Nanobody substitutions against an HD domain-containing protein

Target, an HD domain-containing protein from Bacillota: MSNILEKAKEIARKAHLGQKDKAGEDYIYHPLWVSAHVDGEKTKTAALLHDVLEDTSVTSKDLLNQGIPREIVNSVIVLTRKSGEDYFDYIKRVKKDPVARQVKIADLKHNIDLSRLPKVTEEDIKRNKKYRKALEYLEN

Starting nanobody: QVQLQESGGGLVQAGGSLRLSCAASGSTISNLNVGWYRQAPGKQREFVAISQKRSINYAGSVKGRFTISRDNAKNTVYLQMNSLEPEDTAVYYCNVLVNLVDYWGQGTQVTVSA

The predicted pose of the binder on its target:
Amino acid sequence: MSNILEKAKEIARKAHLGQKDKAGEDYIYHPLWVSAHVDGEKTKTAALLHDVLEDTSVTSKDLLNQGIPREIVNSVIVLTRKSGEDYFDYIKRVKKDPVARQVKIADLKHNIDLSRLPKVTEEDIKRNKKYRKALEYLEN
Amino acid sequence: QVQLQESGGGLVQAGGSLRLSCAASGSTISNLNVGWYRQAPGKQREFVAISQKRSINYAGSVKGRFTISRDNAKNTVYLQMNSLEPEDTAVYYCNVLVNLVDYWGQGTQVTVSA
Repeated sequence: MSNILEKAKEIARKAHLGQKDKAGEDYIYHPLWVSAHVDGEKTKTAALLHDVLEDTSVTSKDLLNQGIPREIVNSVIVLTRKSGEDYFDYIKRVKKDPVARQVKIADLKHNIDLSRLPKVTEEDIKRNKKYRKALEYLEN
Repeated sequence: QVQLQESGGGLVQAGGSLRLSCAASGSTISNLNVGWYRQAPGKQREFVAISQKRSINYAGSVKGRFTISRDNAKNTVYLQMNSLEPEDTAVYYCNVLVNLVDYWGQGTQVTVSA
């Protein structure tokens, strides 16, 4: 059912309006890419929304009020790193939710592609190594 | 009901500076997406700057010259505009996203003379 997908796209576009990625491109292309690289309506919807709670003023209550089903909102919450949470503890939590797991795998695959960056810093390389470890863990 | 009131526009010579203010009522803006847009005569409204939960972003044409900021005590958003150019002439609008609804002010005119 594409109605929920279209709603999620609308929410994500509005929430990320003006936001840029590390390459200087509109941030919305990231959740769109992640959604295109996962399977199933539930998972595609979570992918579209996966950074909305972390990066923007939009809340889980806003998502519910817009008609996003609670099970999808719960997966978006799982995908949102808690303040002060150890990164690999976060990844372990994500692995336990099948929807969040698939989304995070696609998310990491997109973020690992350093060729998208005009200039690769030492910090980018360190983050890439962390992401590759997380990806290996999530795929196994 | 959220209301936004812009102020601080005016006429300035190229190379000058202005600070725009956007006073908000009806909602606290401290944790909200807030932004500035502008519209020159005969053109579409265009993005200028946005402040979000984790990031601040600028249009390429204003980066390094404009700075968005907030004063939570006054429930007010600012746009500091330096090194103004005639191309910056436009009506400037502030925008706030509240519960996934965009609220816009009435706008303030900025005119930059050569």

The site joined two stretches of the target, I11 to K20 and L53 to Q66, each part helix and part loop. The nanobody's CDR1 lay against target S57, CDR2 reached from target Q19 and K20 across to L53 through T56, and CDR3 covered the area around target K14. Numbering is sequential along each chain and follows no antibody scheme. All structures and binding outcomes were computed from modelled interfaces, and none was measured. Each variant was made from, and compared with, the best design so far, called the incumbent.

1. N33Y replaced a CDR1 asparagine whose side chain hydrogen-bonded to the backbone of target A15 and S57. The variant ranked far worse than the starting design. It could not be placed reliably on the target, perhaps because a bulky ring cannot reproduce the short amide's bridge between the two stretches.

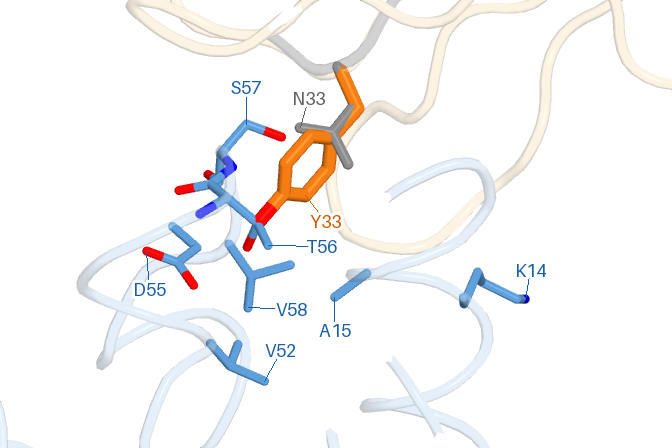
N33Y laid onto the earlier pose near target A15, T56 and S57, with the old side chain gray, the new one orange and target residues blue. Only one of the repeated predictions is pictured each time, with dashes for its possible hydrogen bonds; some don't hold up in repeat predictions, and the text doesn't count them.

2. L97W enlarged a CDR3 leucine that rested against target K14. By the model, this variant was far less likely to bind. Its position on the target was uncertain, so crowding by the indole ring is only a plausible explanation.

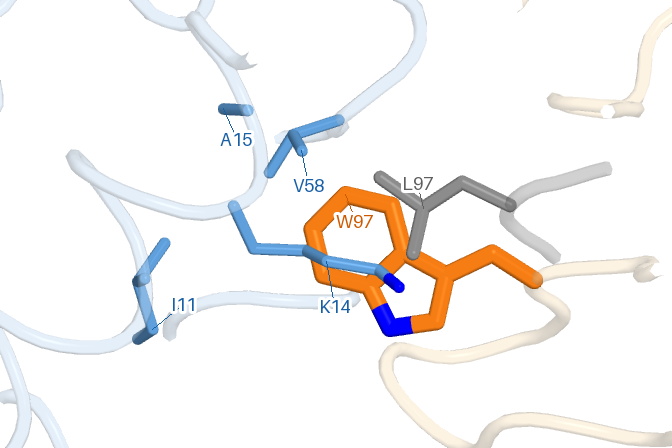
L97W with target I11, K14, A15 and V58.

3. N57S shortened a CDR2 residue that lay against target Q19 and K20. The variant scored far above the starting design and became the incumbent. Serine kept both contacts and added a hydrogen bond to the target K20 backbone. Binder Q52, K53 and N99 gained hydrogen bonds to target Q19, the T56 backbone and D62, respectively, while the binder L100 backbone lost its bond to target K14. The smaller side chain probably let the loop settle more favorably.

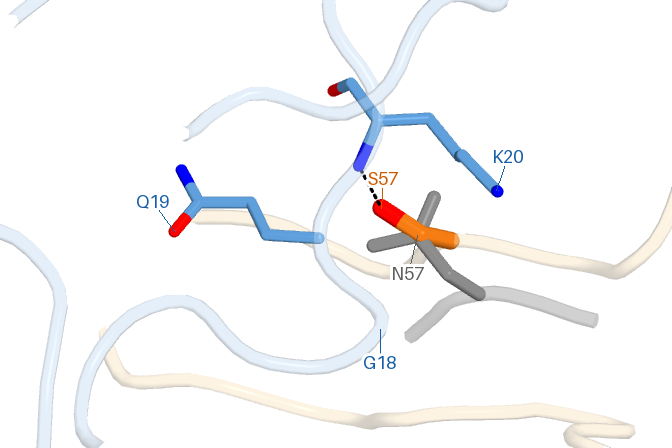
N57S with target G18, Q19 and K20.

4. L32E put a charge in place of the CDR1 leucine touching target S57. It ranked far worse than the incumbent. Glutamate hydrogen-bonded to that serine, but the binder's own S57 lost its packing against target Q19 and K20. The new bond may not have repaid the cost of stripping water from a carboxylate and disturbing CDR2.

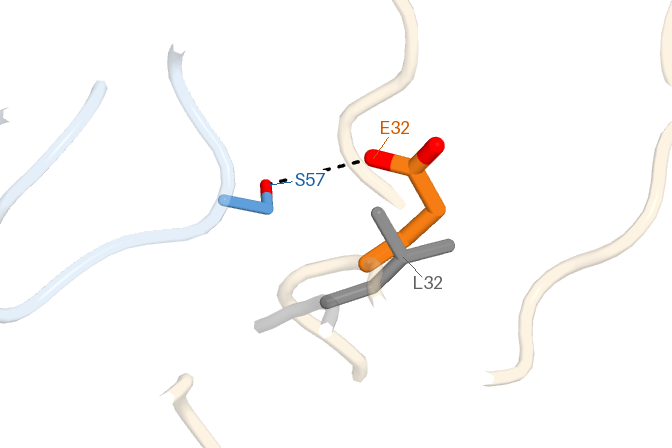
L32E with target S57.

5. N31Y changed a CDR1 asparagine that only grazed target T56 and S57. The variant scored below the incumbent. Tyrosine merely brushed target S57, and binder K53 lost its hydrogen bond to the target T56 backbone, although binder L100 regained its bond to target K14. The ring apparently added bulk without useful packing.

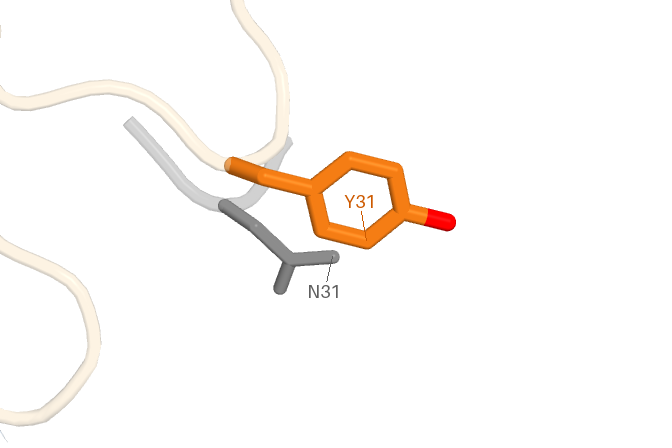
N31Y, with no target residue near enough to be drawn.

6. L32Y exchanged the leucine against target S57 for an aromatic residue. The model judged binding far less likely. No dependable arrangement of the complex emerged, and the ring may have been too large for the space that leucine occupied.

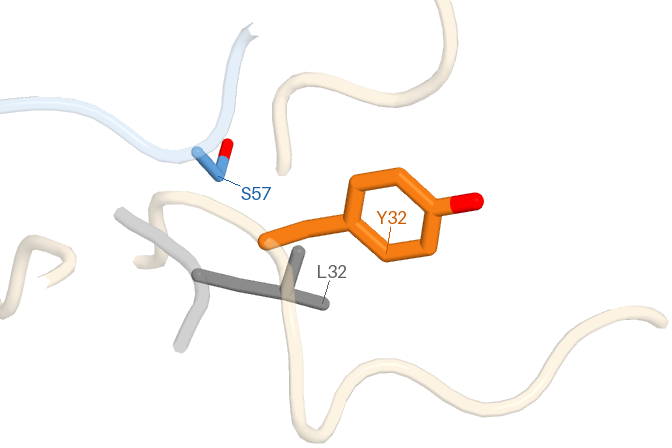
L32Y with target S57.

7. L32H placed a smaller, polar ring at the same contact with target S57. This variant ranked far worse. Histidine kept the contact, but hydrogen bonds from binder K53, L97 and N99 to the target disappeared. A change of shape in CDR1 thus seemed to disturb both other loops.

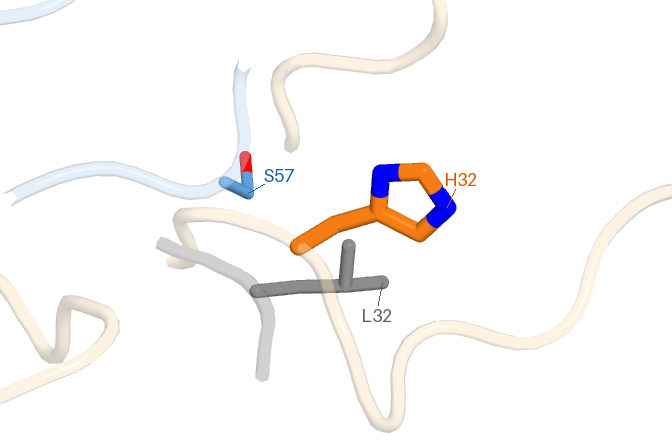
L32H with target S57.

8. S57E replaced the binder serine that touched target Q19 and bonded to the K20 backbone. The variant scored far below the incumbent and had no reliable pose. A nearby lysine might seem to invite glutamate, but the serine's bonding partner was the backbone, which probably suited a short side chain better.

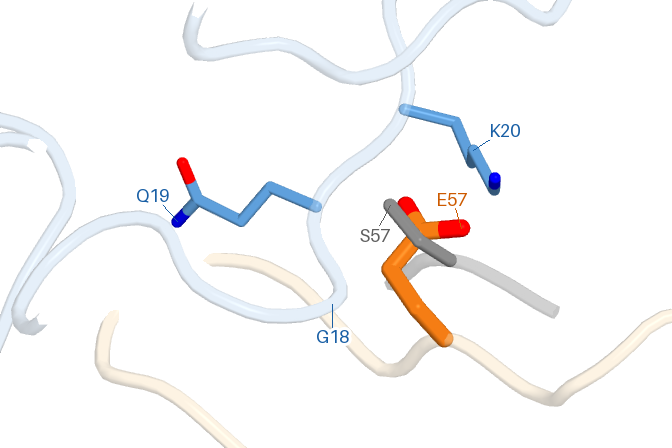
Binder S57E with target G18, Q19 and K20.

9. K53F removed a CDR2 lysine that hydrogen-bonded to the backbone of target L53 and T56, packed against D55 and T56, and paired backbone to backbone with D55. By the model, the variant was far less likely to bind. Its placement was unresolved. A phenyl ring cannot donate hydrogen bonds as lysine's amino group does, which likely contributed.

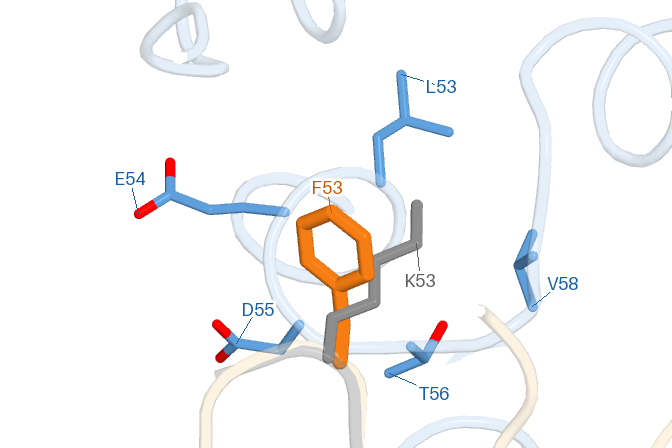
K53F laid onto the earlier pose near target L53, E54, D55 and T56.

10. N33Q added a methylene to the asparagine that bridged the backbone of target A15 and S57 and touched T56. It ranked far worse. Glutamine's side chain bonded to the backbone of target K14 and A15, leaving only its main chain bonded to S57. Binder L32 and I50 also lost their packing on target S57 and G18, respectively. Together with N33Y, this suggested that the bridge depended on asparagine's exact reach.

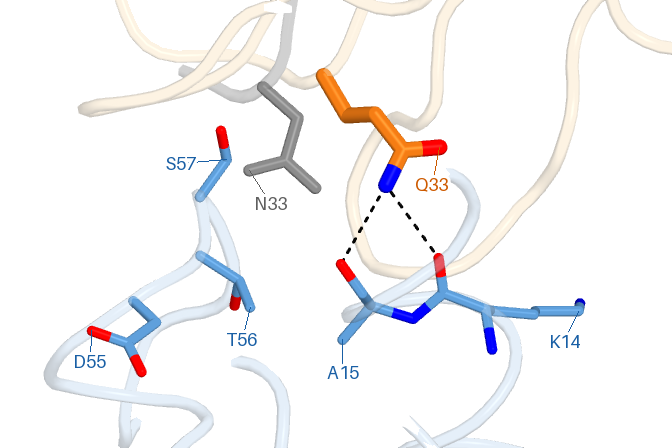
N33Q with target K14, A15, T56 and S57.

11. D102I replaced a CDR3 aspartate that formed a salt bridge with target K14. The variant scored about level with the incumbent and was not kept. Isoleucine packed against the same lysine. Either this offset the lost charge pair, or the salt bridge contributed little, as is common near solvent.

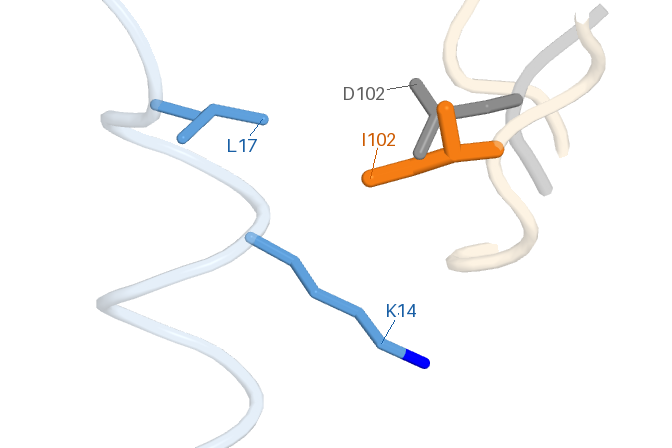
D102I with target K14 and L17.

12. R54Y changed a CDR2 arginine that lay against target E54 and formed a salt bridge with it. The variant ranked far worse, and the model found no convincing pose. Tyrosine lacks both the positive charge and the flexibility that probably suited this acidic edge of the site.

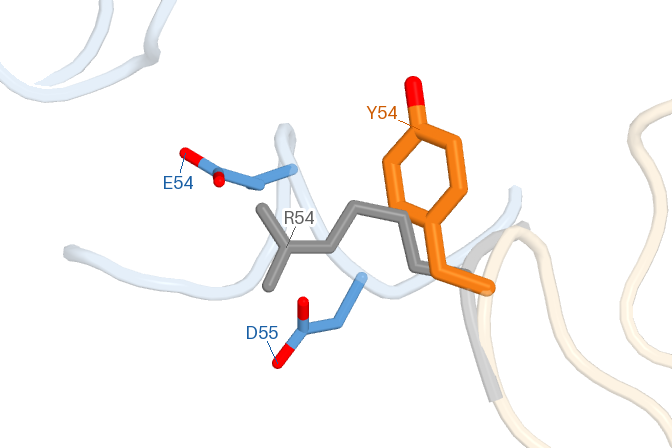
R54Y with target E54 and D55.

13. S57F put a large nonpolar ring in place of the binder serine beside target Q19 and K20. Binding became far less likely, by the model. Phenylalanine touched both residues but lost the hydrogen bond to the K20 backbone, and binder K53 lost its bonds to the backbone of target D55 and T56. With asparagine and glutamate also inferior here, the position appeared to favor a small hydroxyl side chain.

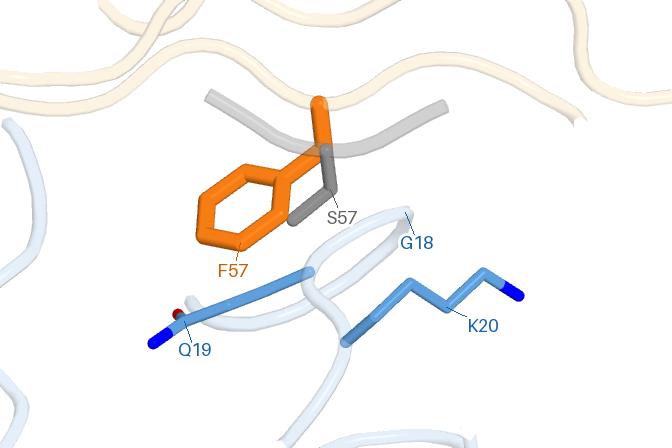
Binder S57F with target G18, Q19 and K20.

14. Q52L replaced a CDR2 glutamine that hydrogen-bonded to the target A15 backbone and to Q19, against which it also packed. The variant ranked better and became the incumbent, carrying N57S+Q52L. Leucine gave up both bonds and packed against target Q19 and T56. It likely fitted their nonpolar portions well, while avoiding the cost of removing an amide from water.

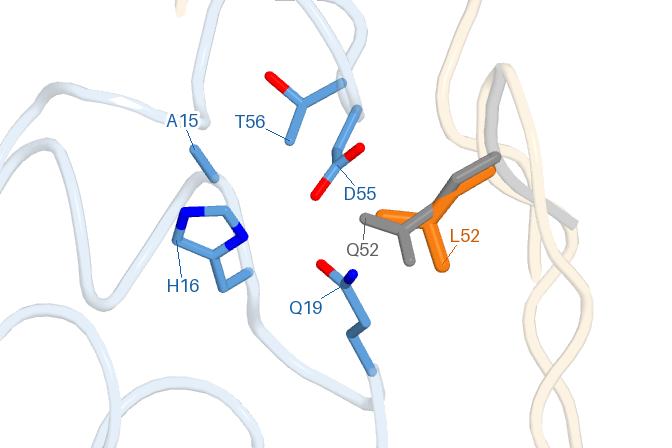
Q52L with target A15, Q19 and T56.

15. L32F swapped the leucine on target S57 for a nonpolar aromatic residue. It scored far below the new incumbent. The ring kept that contact, but binder N33 lost its packing on target T56 and binder N99 its bond to target D62. Considering every substitution here, leucine's branched aliphatic shape seemed to matter beyond hydrophobicity alone.

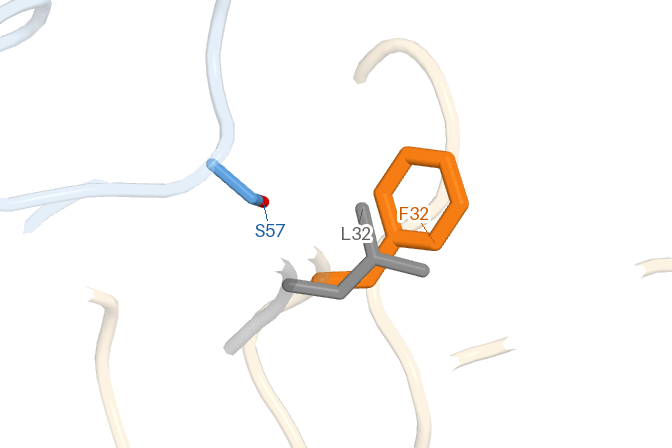
L32F with target S57.

16. T28S trimmed a CDR1 threonine that had no persistent contact with the target. The ranking was essentially unchanged, and the incumbent stayed. Serine made no lasting contact either, so the missing methyl group presumably lay outside the interface.

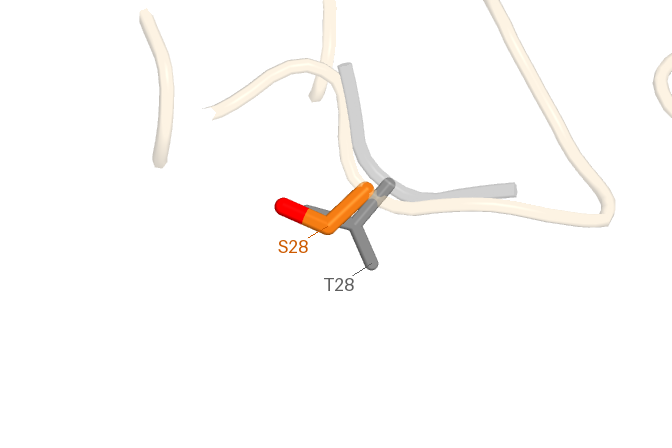
T28S, with no target residue near enough to be drawn.

17. D102Q put a neutral amide in place of the aspartate paired with target K14. By the model, the variant was about as likely to bind as the incumbent, which was retained. Glutamine only skimmed target K14 and L17, while binder F47 gained contact with target K20. As with D102I, the salt bridge appeared dispensable.

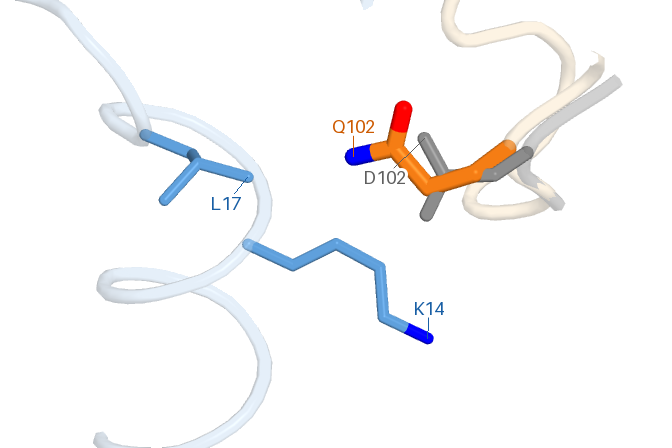
D102Q with target K14 and L17.

The best design overall was N57S+Q52L, which ranked far better than the start and had a confidently predicted interface.

Final nanobody: QVQLQESGGGLVQAGGSLRLSCAASGSTISNLNVGWYRQAPGKQREFVAISLKRSISYAGSVKGRFTISRDNAKNTVYLQMNSLEPEDTAVYYCNVLVNLVDYWGQGTQVTVSA

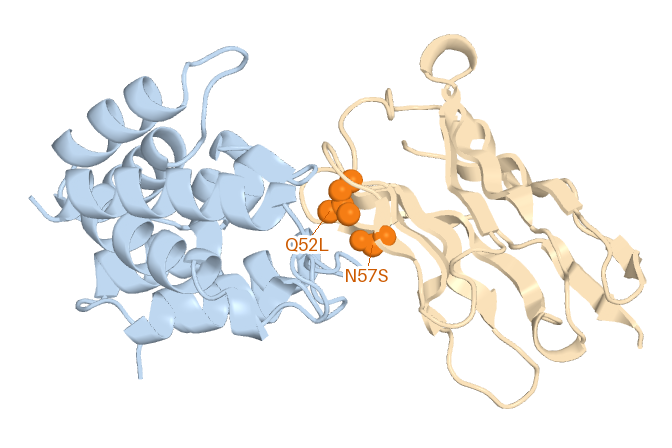
The whole final complex, with the target pale blue, the binder pale orange and the side chains of N57S+Q52L as orange spheres.

The predictions favored a binder that hydrogen-bonded to this target's backbone with side chains of well-matched length. On the binder, that meant asparagine at 33 to bridge target A15 and S57, lysine at 53 to reach target L53, and a small serine at 57 beside target K20. They also favored leucines for packing at binder positions 32, 52 and 97, and arginine over tyrosine at 54, next to target E54. Binder F47 and I50 on target G18, N99 on target D62, and L100 among target I11, V58, D62 and Q66 completed the interface, but were never varied.

Binder positions 28 and 102 tolerated the substitutions tried without benefiting from them. The predictions argued against aromatic rings at binder positions 31, 32, 33, 53, 54, 57 and 97, against glutamate at 32 or 57, and against lengthening the amide at 33 by even one carbon.